A tyrosine in a loop stands out at this site on the FZ domain of mouse carboxypeptidase Z, beside a largely hydrophobic helical surface. The binder facing it is a 65-residue minibinder. All structures and binding effects described here are computed, and none has been measured.

Target sequence: THSATCVDLHLRTCADAAYNHTSFPTPLEHRSWEAVESSPEYMLLGVIHFLLEGQCNPDLRLLGCSVLAPRCEGGHTQRPCRHVCEGLREACQPAFDAIDMAWPYFLDCAQYFAPEEEGCYDP

Starting binder: MSEARRPARDFVARFFSARRIREIYREHPEIRRFLELLDEAEESSPEDIRLAGRALSVFQRELQQ

Predicted structure:
């Protein structure tokens, strides 16, 4: 939501996102694609995908993209609205419970905004 | 998947030192079998998957610190 330099999105796991540009630093403070791809957050999502046997995906993976390669348009970054995160977490909770897995720490829904607080998108 | 046969164990081994892993297991005896079983061979038993899930929940809290 603040001024940013939008660059091409080159993270393969986010190639099917609805946007083509992102910005650094990411919300996780990564400053390069190499940093993102070697990060514990990036790798944790892959492990979760494996343990869940694909359940909750692609929506969970694409939510991960909101912190690993956030949408950037017109010099501004934007994130999904909080209710997008909350709805996904609620829908996925049974799958996470079945494997005793806690929700990923870097996708805590409190970090996202409601529309009246700041601009956000609802896919 | 095709890249790692034990993705949860590989994650822990990649991001935590052996010393830190031992410290964490001392504090969380309920997940000690996680690395001892070591082949998350597969999603072949629900018990192994749940153990991996519990272990990852513990280890991801450590990343927050």
């Amino acid at each position: 939501t603040h001024s940013a330099t939008c660059v091409d999105l080159h993270l393969r796991t986010c190639a099917d996102a609805a946007y083509n540009h992102t910005s650094f630093p990411t919300p996780l403070e990564h400053r390069s694609w190499e940093a993102v791809e070697s990060s514990p957050e990036y790798m944790l999502l892959g492990v979760i995908h494996f343990l869940l046997e694909g359940q909750c995906n692609p929506d969970l993976r694409l939510l991960g993209c909101s912190v690993l390669a956030p949408r950037c348009e017109g010099g501004h970054t934007q994130r999904p609205c909080r209710h997008v995160c909350e709805g996904l977490r609620e829908a996925c909770q049974p799958a996470f419970d079945a494997i005793d897995m806690a929700w990923p720490y870097f996708l805590d829904c409190a970090q996202y905004f409601a529309p009246e607080e700041e601009g956000c998108y609802d896919p | 998947m095709s890249e790692a046969r034990r993705p949860a164990r590989d994650f822990v081994a990649r991001f935590f030192s052996a010393r830190r892993i031992r410290e964490i297991y001392r504090e969380h005896p309920e997940i000690r079998r996680f690395l001892e079983l070591l082949d998350e061979a597969e999603e072949s038993s629900p018990e192994d998957i749940r153990l991996a899930g519990r272990a990852l929940s513990v280890f991801q809290r450590e990343l927050q610190q």

Binder helix 1 lays P7 against target V47 and F50, and F11 and F15 against target P40 and M43. Helix 4 runs from target L51 and I99 along the loop that holds the tyrosine, Y105. Each step makes substitutions in the current lead, the best binder so far, and is judged against it.

## Step 1: R54Q

Is R54Q expected to be affinity-enhancing or affinity-reducing? Expected to be slightly enhancing. In helix 4, R54 forms a salt bridge with target D100. Glutamine gives up the charge but hydrogen-bonds to the same aspartate, and the two backbones form a hydrogen bond as well. A neutral polar partner therefore seems sufficient for D100. Q54 is carried forward.

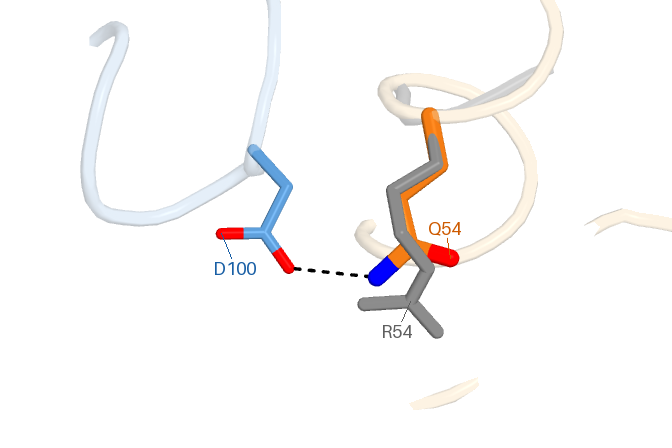
R54Q is shown with the old side chain in gray, the new one in orange and target D100 in blue. These views use one predicted model apiece and draw its polar contacts as dashes; the description keeps to bonds found in a majority of the models.

## Step 2: D10E and S57T

What is the expected affinity change for the D10E/S57T variant? None to speak of. Either acid at binder position 10 only grazes target M43. In helix 4, S57 hydrogen-bonds to the backbone of target D100 and A102. Threonine keeps just the A102 bond but also rests against that residue, which may compensate. The current lead stays.

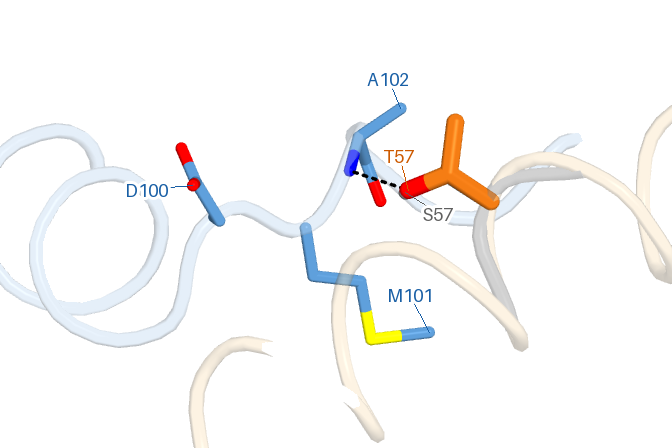
S57T is shown with target D100, M101 and A102.

## Step 3: E3R

Does E3R make this a better binder in the predictions? No, it's no different. Near the start of helix 1, neither glutamate nor arginine holds a lasting contact with the target, which probably explains why reversing the charge matters so little. The substitution is not kept.

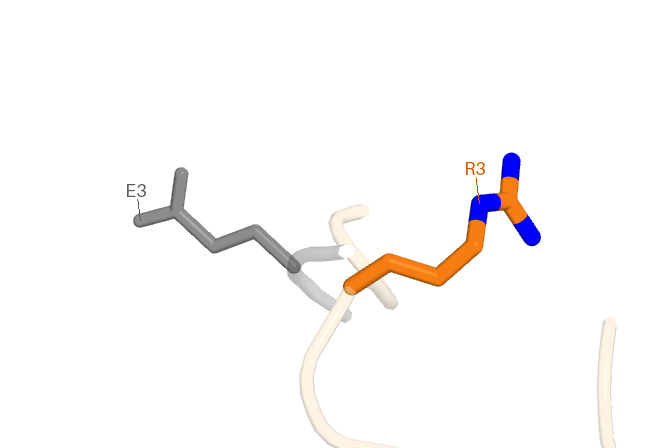
E3R is shown with no target residue close enough to draw.

## Step 4: F15S

Does F15S hurt predicted binding? Yes, badly. The F15 ring in helix 1 covers target S39, P40 and M43, whereas serine hardly reaches P40. Neighboring binder F11 also loses its contact with M43. A small polar side chain probably leaves this hydrophobic patch poorly covered, so the current lead keeps F15.

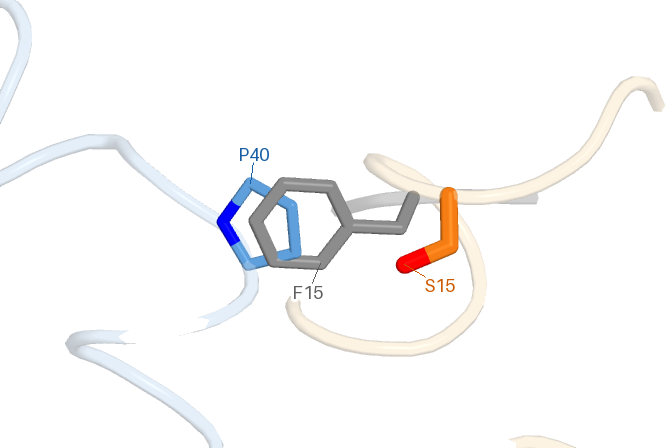
F15S is shown near target P40, with the old binder laid onto the new pose.

## Step 5: D10E

Is D10E alone expected to enhance or reduce affinity? Expected to do neither. Glutamate adds a methylene and keeps the charge, and this helix 1 position still only brushes target M43. Taken with step 2, this suggests that S57T is also roughly neutral. D10 stays.

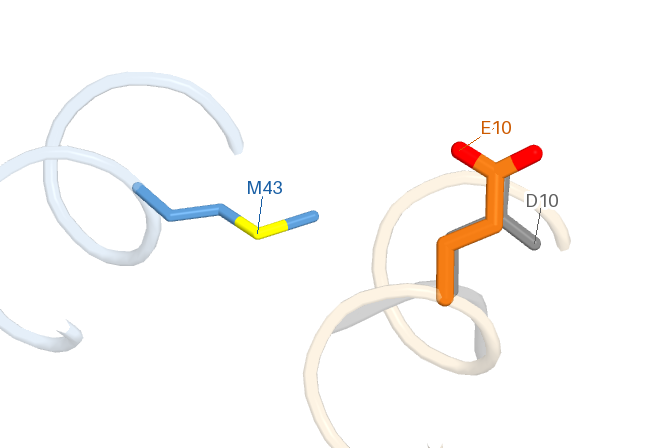
D10E is shown beside target M43.

## Step 6: F11M

What is the expected affinity change for the F11M variant? A large decrease. F11 sits in helix 1 against target P40, M43 and L44. With methionine, the binder cannot be placed reliably, so its new contacts are unknown. Methionine is hydrophobic too, which suggests that the broad, rigid shape of the ring matters. F11 is retained.

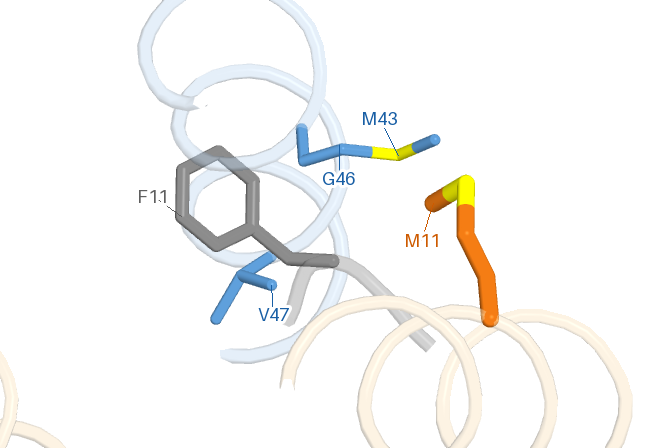
F11M is shown with target M43, G46 and V47, with the old binder laid onto the new pose.

## Step 7: R14S

Does R14S make this a better binder? No, it is predicted to be a far worse one. In the current lead, this helix 1 arginine only skims target S38 and M43, yet the serine variant has no dependable modelled position on the target. Such light contacts do not explain so large a loss. R14 stays.

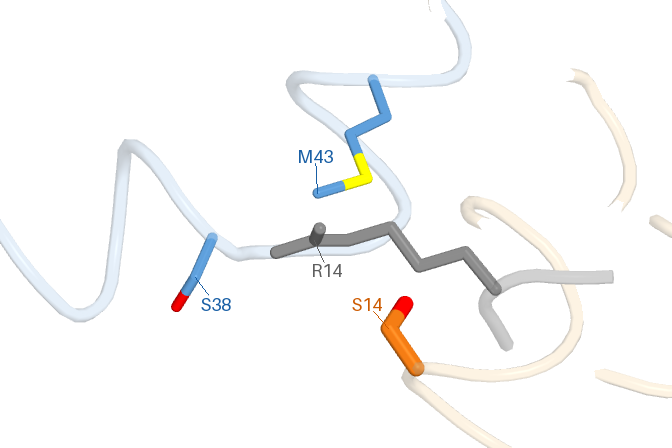
R14S is shown with target S38 and M43.

## Step 8: Q64W

Does Q64W hurt predicted binding? No, it helps. Q64, in the binder's C-terminal loop, lies against target Y105. Tryptophan keeps that contact, extends to target D108 and hydrogen-bonds to target Q111. An indole offers both a wide face and a hydrogen-bond donor, though this comparison cannot tell whether the gain comes from those features or from removing glutamine. W64 joins the current lead.

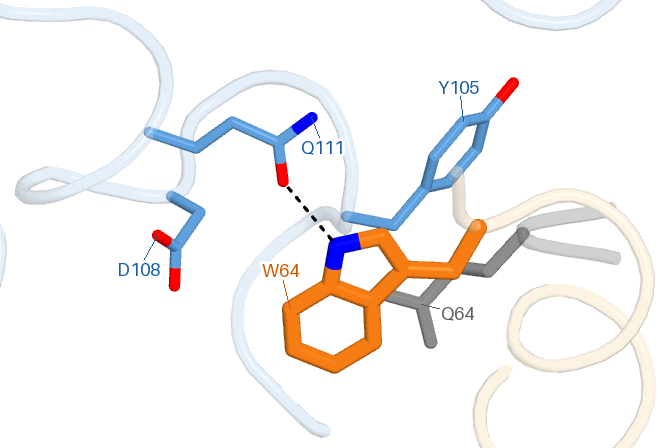
Q64W is shown with target Y105, D108 and Q111.

## Step 9: W64D

Is W64D expected to be affinity-enhancing or affinity-reducing? Expected to be neither. Aspartate still touches target Y105 but gives up D108 and Q111. The longer reach of tryptophan thus appears dispensable, and the contacts do not explain why aspartate matches it when glutamine falls short. The current lead keeps W64.

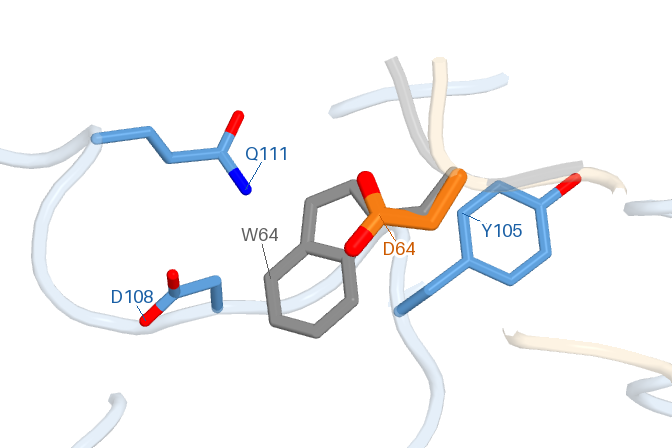
W64D is shown with target Y105, D108 and Q111.

## Step 10: E3R alongside W64

What is the expected affinity change for E3R now that the binder carries W64? None to speak of. As in step 3, neither side chain settles on the target, so the charge presumably has little to act on. The current lead is unchanged.

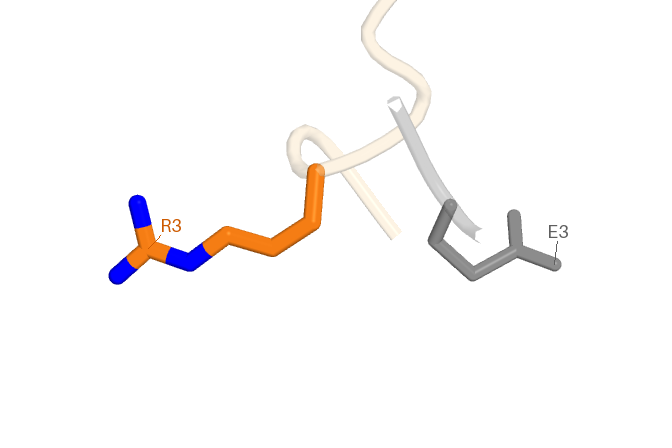
E3R is shown with the old binder laid onto the new pose and no target residue near enough to draw.

## Step 11: R5Q and P7L

Do R5Q and P7L make this a better binder? No, the prediction is a worse one. In helix 1, R5 leans on target F50, while glutamine finds no stable partner. P7 touches target V47 and F50, but leucine here reaches only F50. Binder I49 and A52 also lose target L51. Poorer coverage of this hydrophobic surface is a plausible cause, but either substitution could be responsible. Neither is kept.

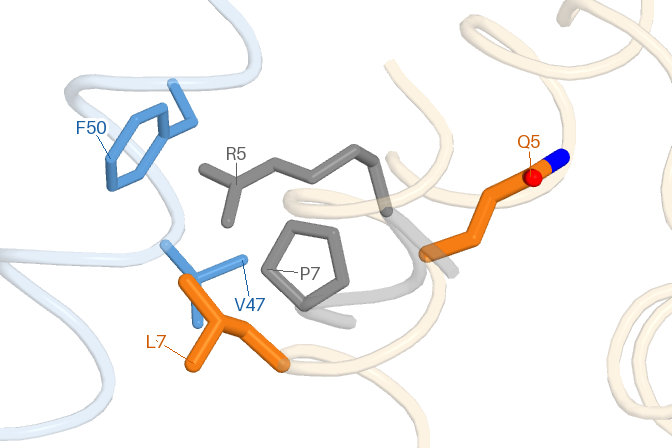
R5Q and P7L are shown with target V47 and F50.

## Step 12: E3R and P7L

Do E3R and P7L together hurt predicted binding? No, they help. Unlike E3, R3 lies against target F50, and L7 holds both of proline's partners, target V47 and F50. Binder L56 also gains V47, although Q54 loses its backbone bond to target D100.

Arginine can lie along an aromatic ring, and leucine suits both a helix and a nonpolar surface. Since E3R alone is neutral in step 10, leucine appears to help when R3 is present, but P7L is untested alone. Both enter the current lead.

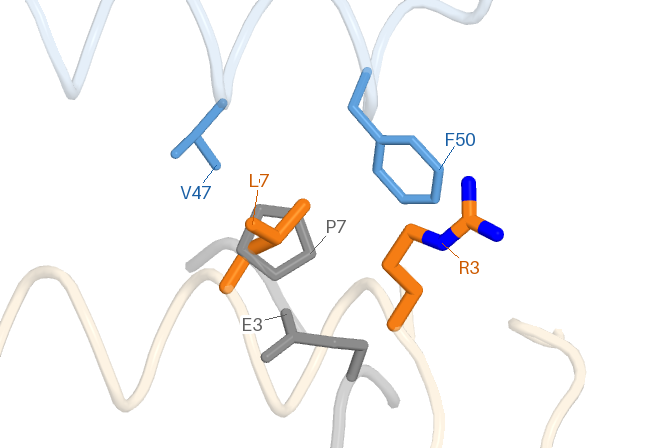
E3R and P7L are shown with target V47 and F50.

## Step 13: Q54R

Is Q54R expected to enhance or reduce affinity? Expected to do neither. Glutamine's hydrogen bond to target D100 gives way to a salt bridge and a bond between the backbones. Given the small margin in step 1, the two ways of engaging this aspartate look nearly equivalent. Q54 stays.

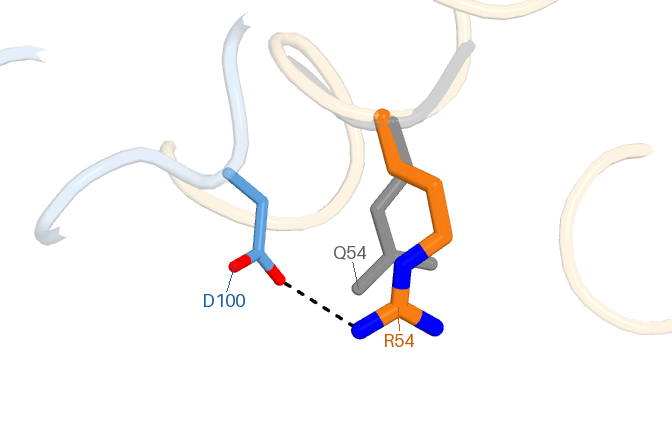
Q54R is shown beside target D100.

## Step 14: R50L and W64Y

What is the expected affinity change for the R50L/W64Y variant? A large decrease. In helix 4, leucine touches target I99 and D100 as arginine does. Y64 stays on target Y105 and trades packing against D108 for a hydrogen bond. Elsewhere, contacts with target V47, L51 and P104 are lost. Removing a positive charge beside D100 may be costly, but the pair cannot be separated here. Both are dropped.

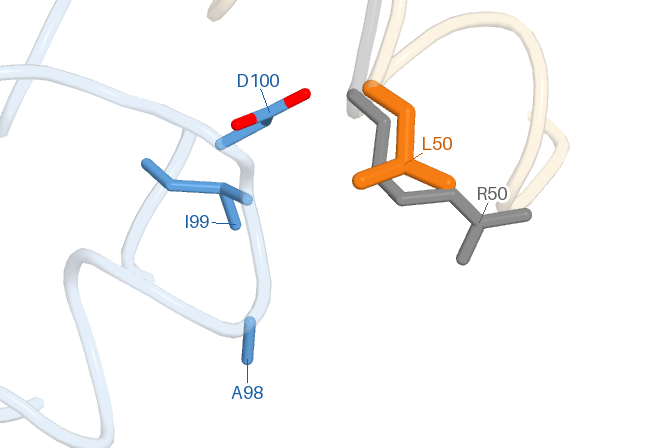
R50L is shown with target A98, I99 and D100.

## Step 15: R20Q

Does R20Q make this a better binder? No, it is predicted to be much worse. Position 20 lies in helix 2, where neither residue makes steady contact with the target. Among other distant shifts, binder W64 loses target Y105 and L56 loses target V47. R20 may support the binder's own fold, but its contacts offer no direct explanation. It is retained.

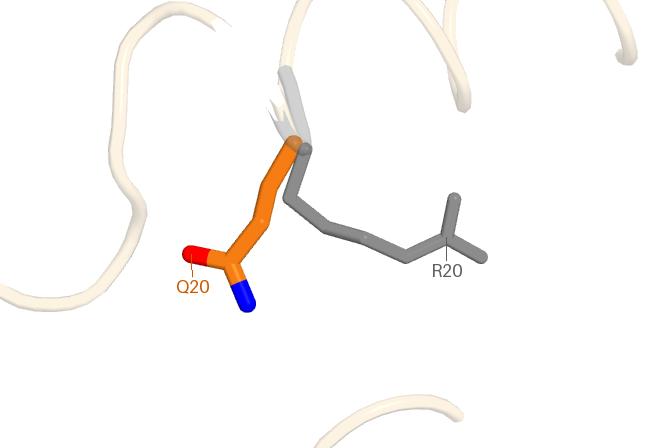
R20Q is shown with no target residue close enough to draw.

## Step 16: R50Y

Does R50Y hurt predicted binding? Yes, severely. Tyrosine keeps arginine's contacts with target I99 and D100 and even adds a hydrogen bond to D100, but binder L7 loses target V47 and I49 loses target L51. Both variants lacking R50 fare poorly, suggesting that a flexible, positive side chain suits this spot beside an aspartate. R50 stays.

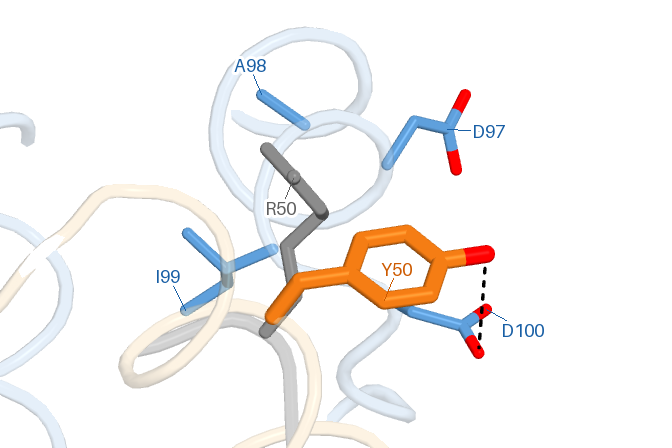
R50Y is shown with target D97, A98, I99 and D100.

## Step 17: R3L and S57V

Are R3L and S57V together expected to be affinity-enhancing or affinity-reducing? Expected to be strongly reducing. L3 keeps arginine's contact with target F50. V57 presses on target M101 and A102 but has no hydroxyl to make serine's bonds to the D100 and A102 backbone. Binder Q60 also loses its bonds to the backbone of target A102 and W103. Because similarly shaped threonine is tolerated in step 2, the missing hydroxyl is a reasonable suspect, though R3L may contribute. Neither is kept.

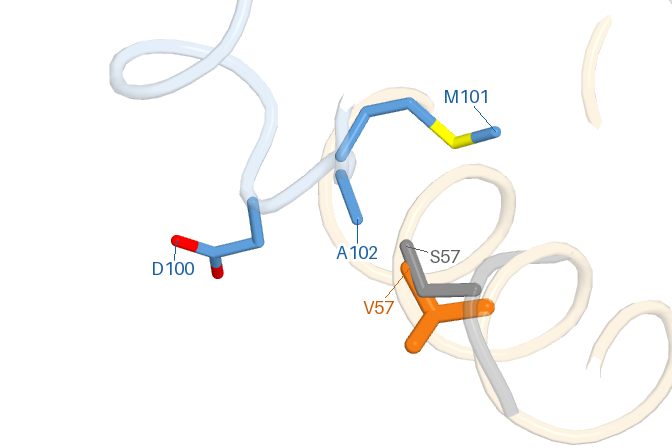
S57V is shown with target D100, M101 and A102.

## Step 18: A13Y

What is the expected affinity change for the A13Y variant? A decrease. Neither residue at this helix 1 position engages the target consistently, though binder L56 loses target V47. The bulky ring might disturb how the binder's helices sit, but the contacts leave the cause open. A13 stays.

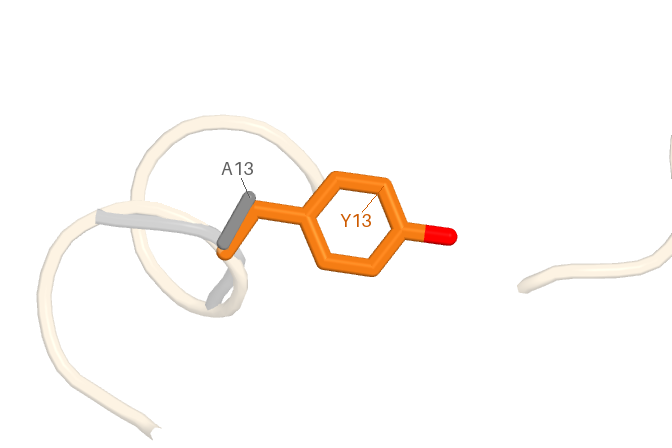
A13Y is shown with no target residue near enough to draw.

## The resulting design

The best design overall comes from step 12 and carries E3R, P7L, R54Q and Q64W. It is predicted to bind far better than the starting binder, and its interface is modelled with confidence.

Final binder: MSRARRLARDFVARFFSARRIREIYREHPEIRRFLELLDEAEESSPEDIRLAGQALSVFQRELWQ

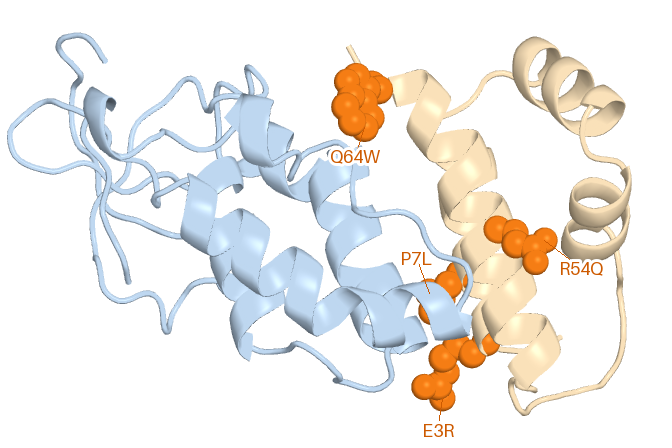
The final complex is shown with the target in pale blue, the binder in pale orange and the side chains that differ from the start as orange spheres.

## What this target wants

On helix 1, the predictions favor phenylalanines at binder positions 11 and 15 to cover the patch around target P40 and M43. They also favor L7 paired with R3 at target V47 and F50.

On helix 4, they favor arginine at 50 beside target I99 and D100, and glutamine or arginine at 54 to engage D100. A small hydroxyl-bearing residue at 57 appears to suit the target loop's backbone, which binder Q60 also hydrogen-bonds. Binder I49, A52, L56 and L63 supply nonpolar contacts, although they and Q60 are never varied. At position 64, against target Y105, tryptophan is favored over glutamine, but aspartate does about as well.

The predictions disfavor replacing either phenylalanine ring, putting an uncharged residue at 50, or combining L3 with V57. They also favor leaving binder A13, R14 and R20 alone: a residue that scarcely meets the target is not necessarily free to change.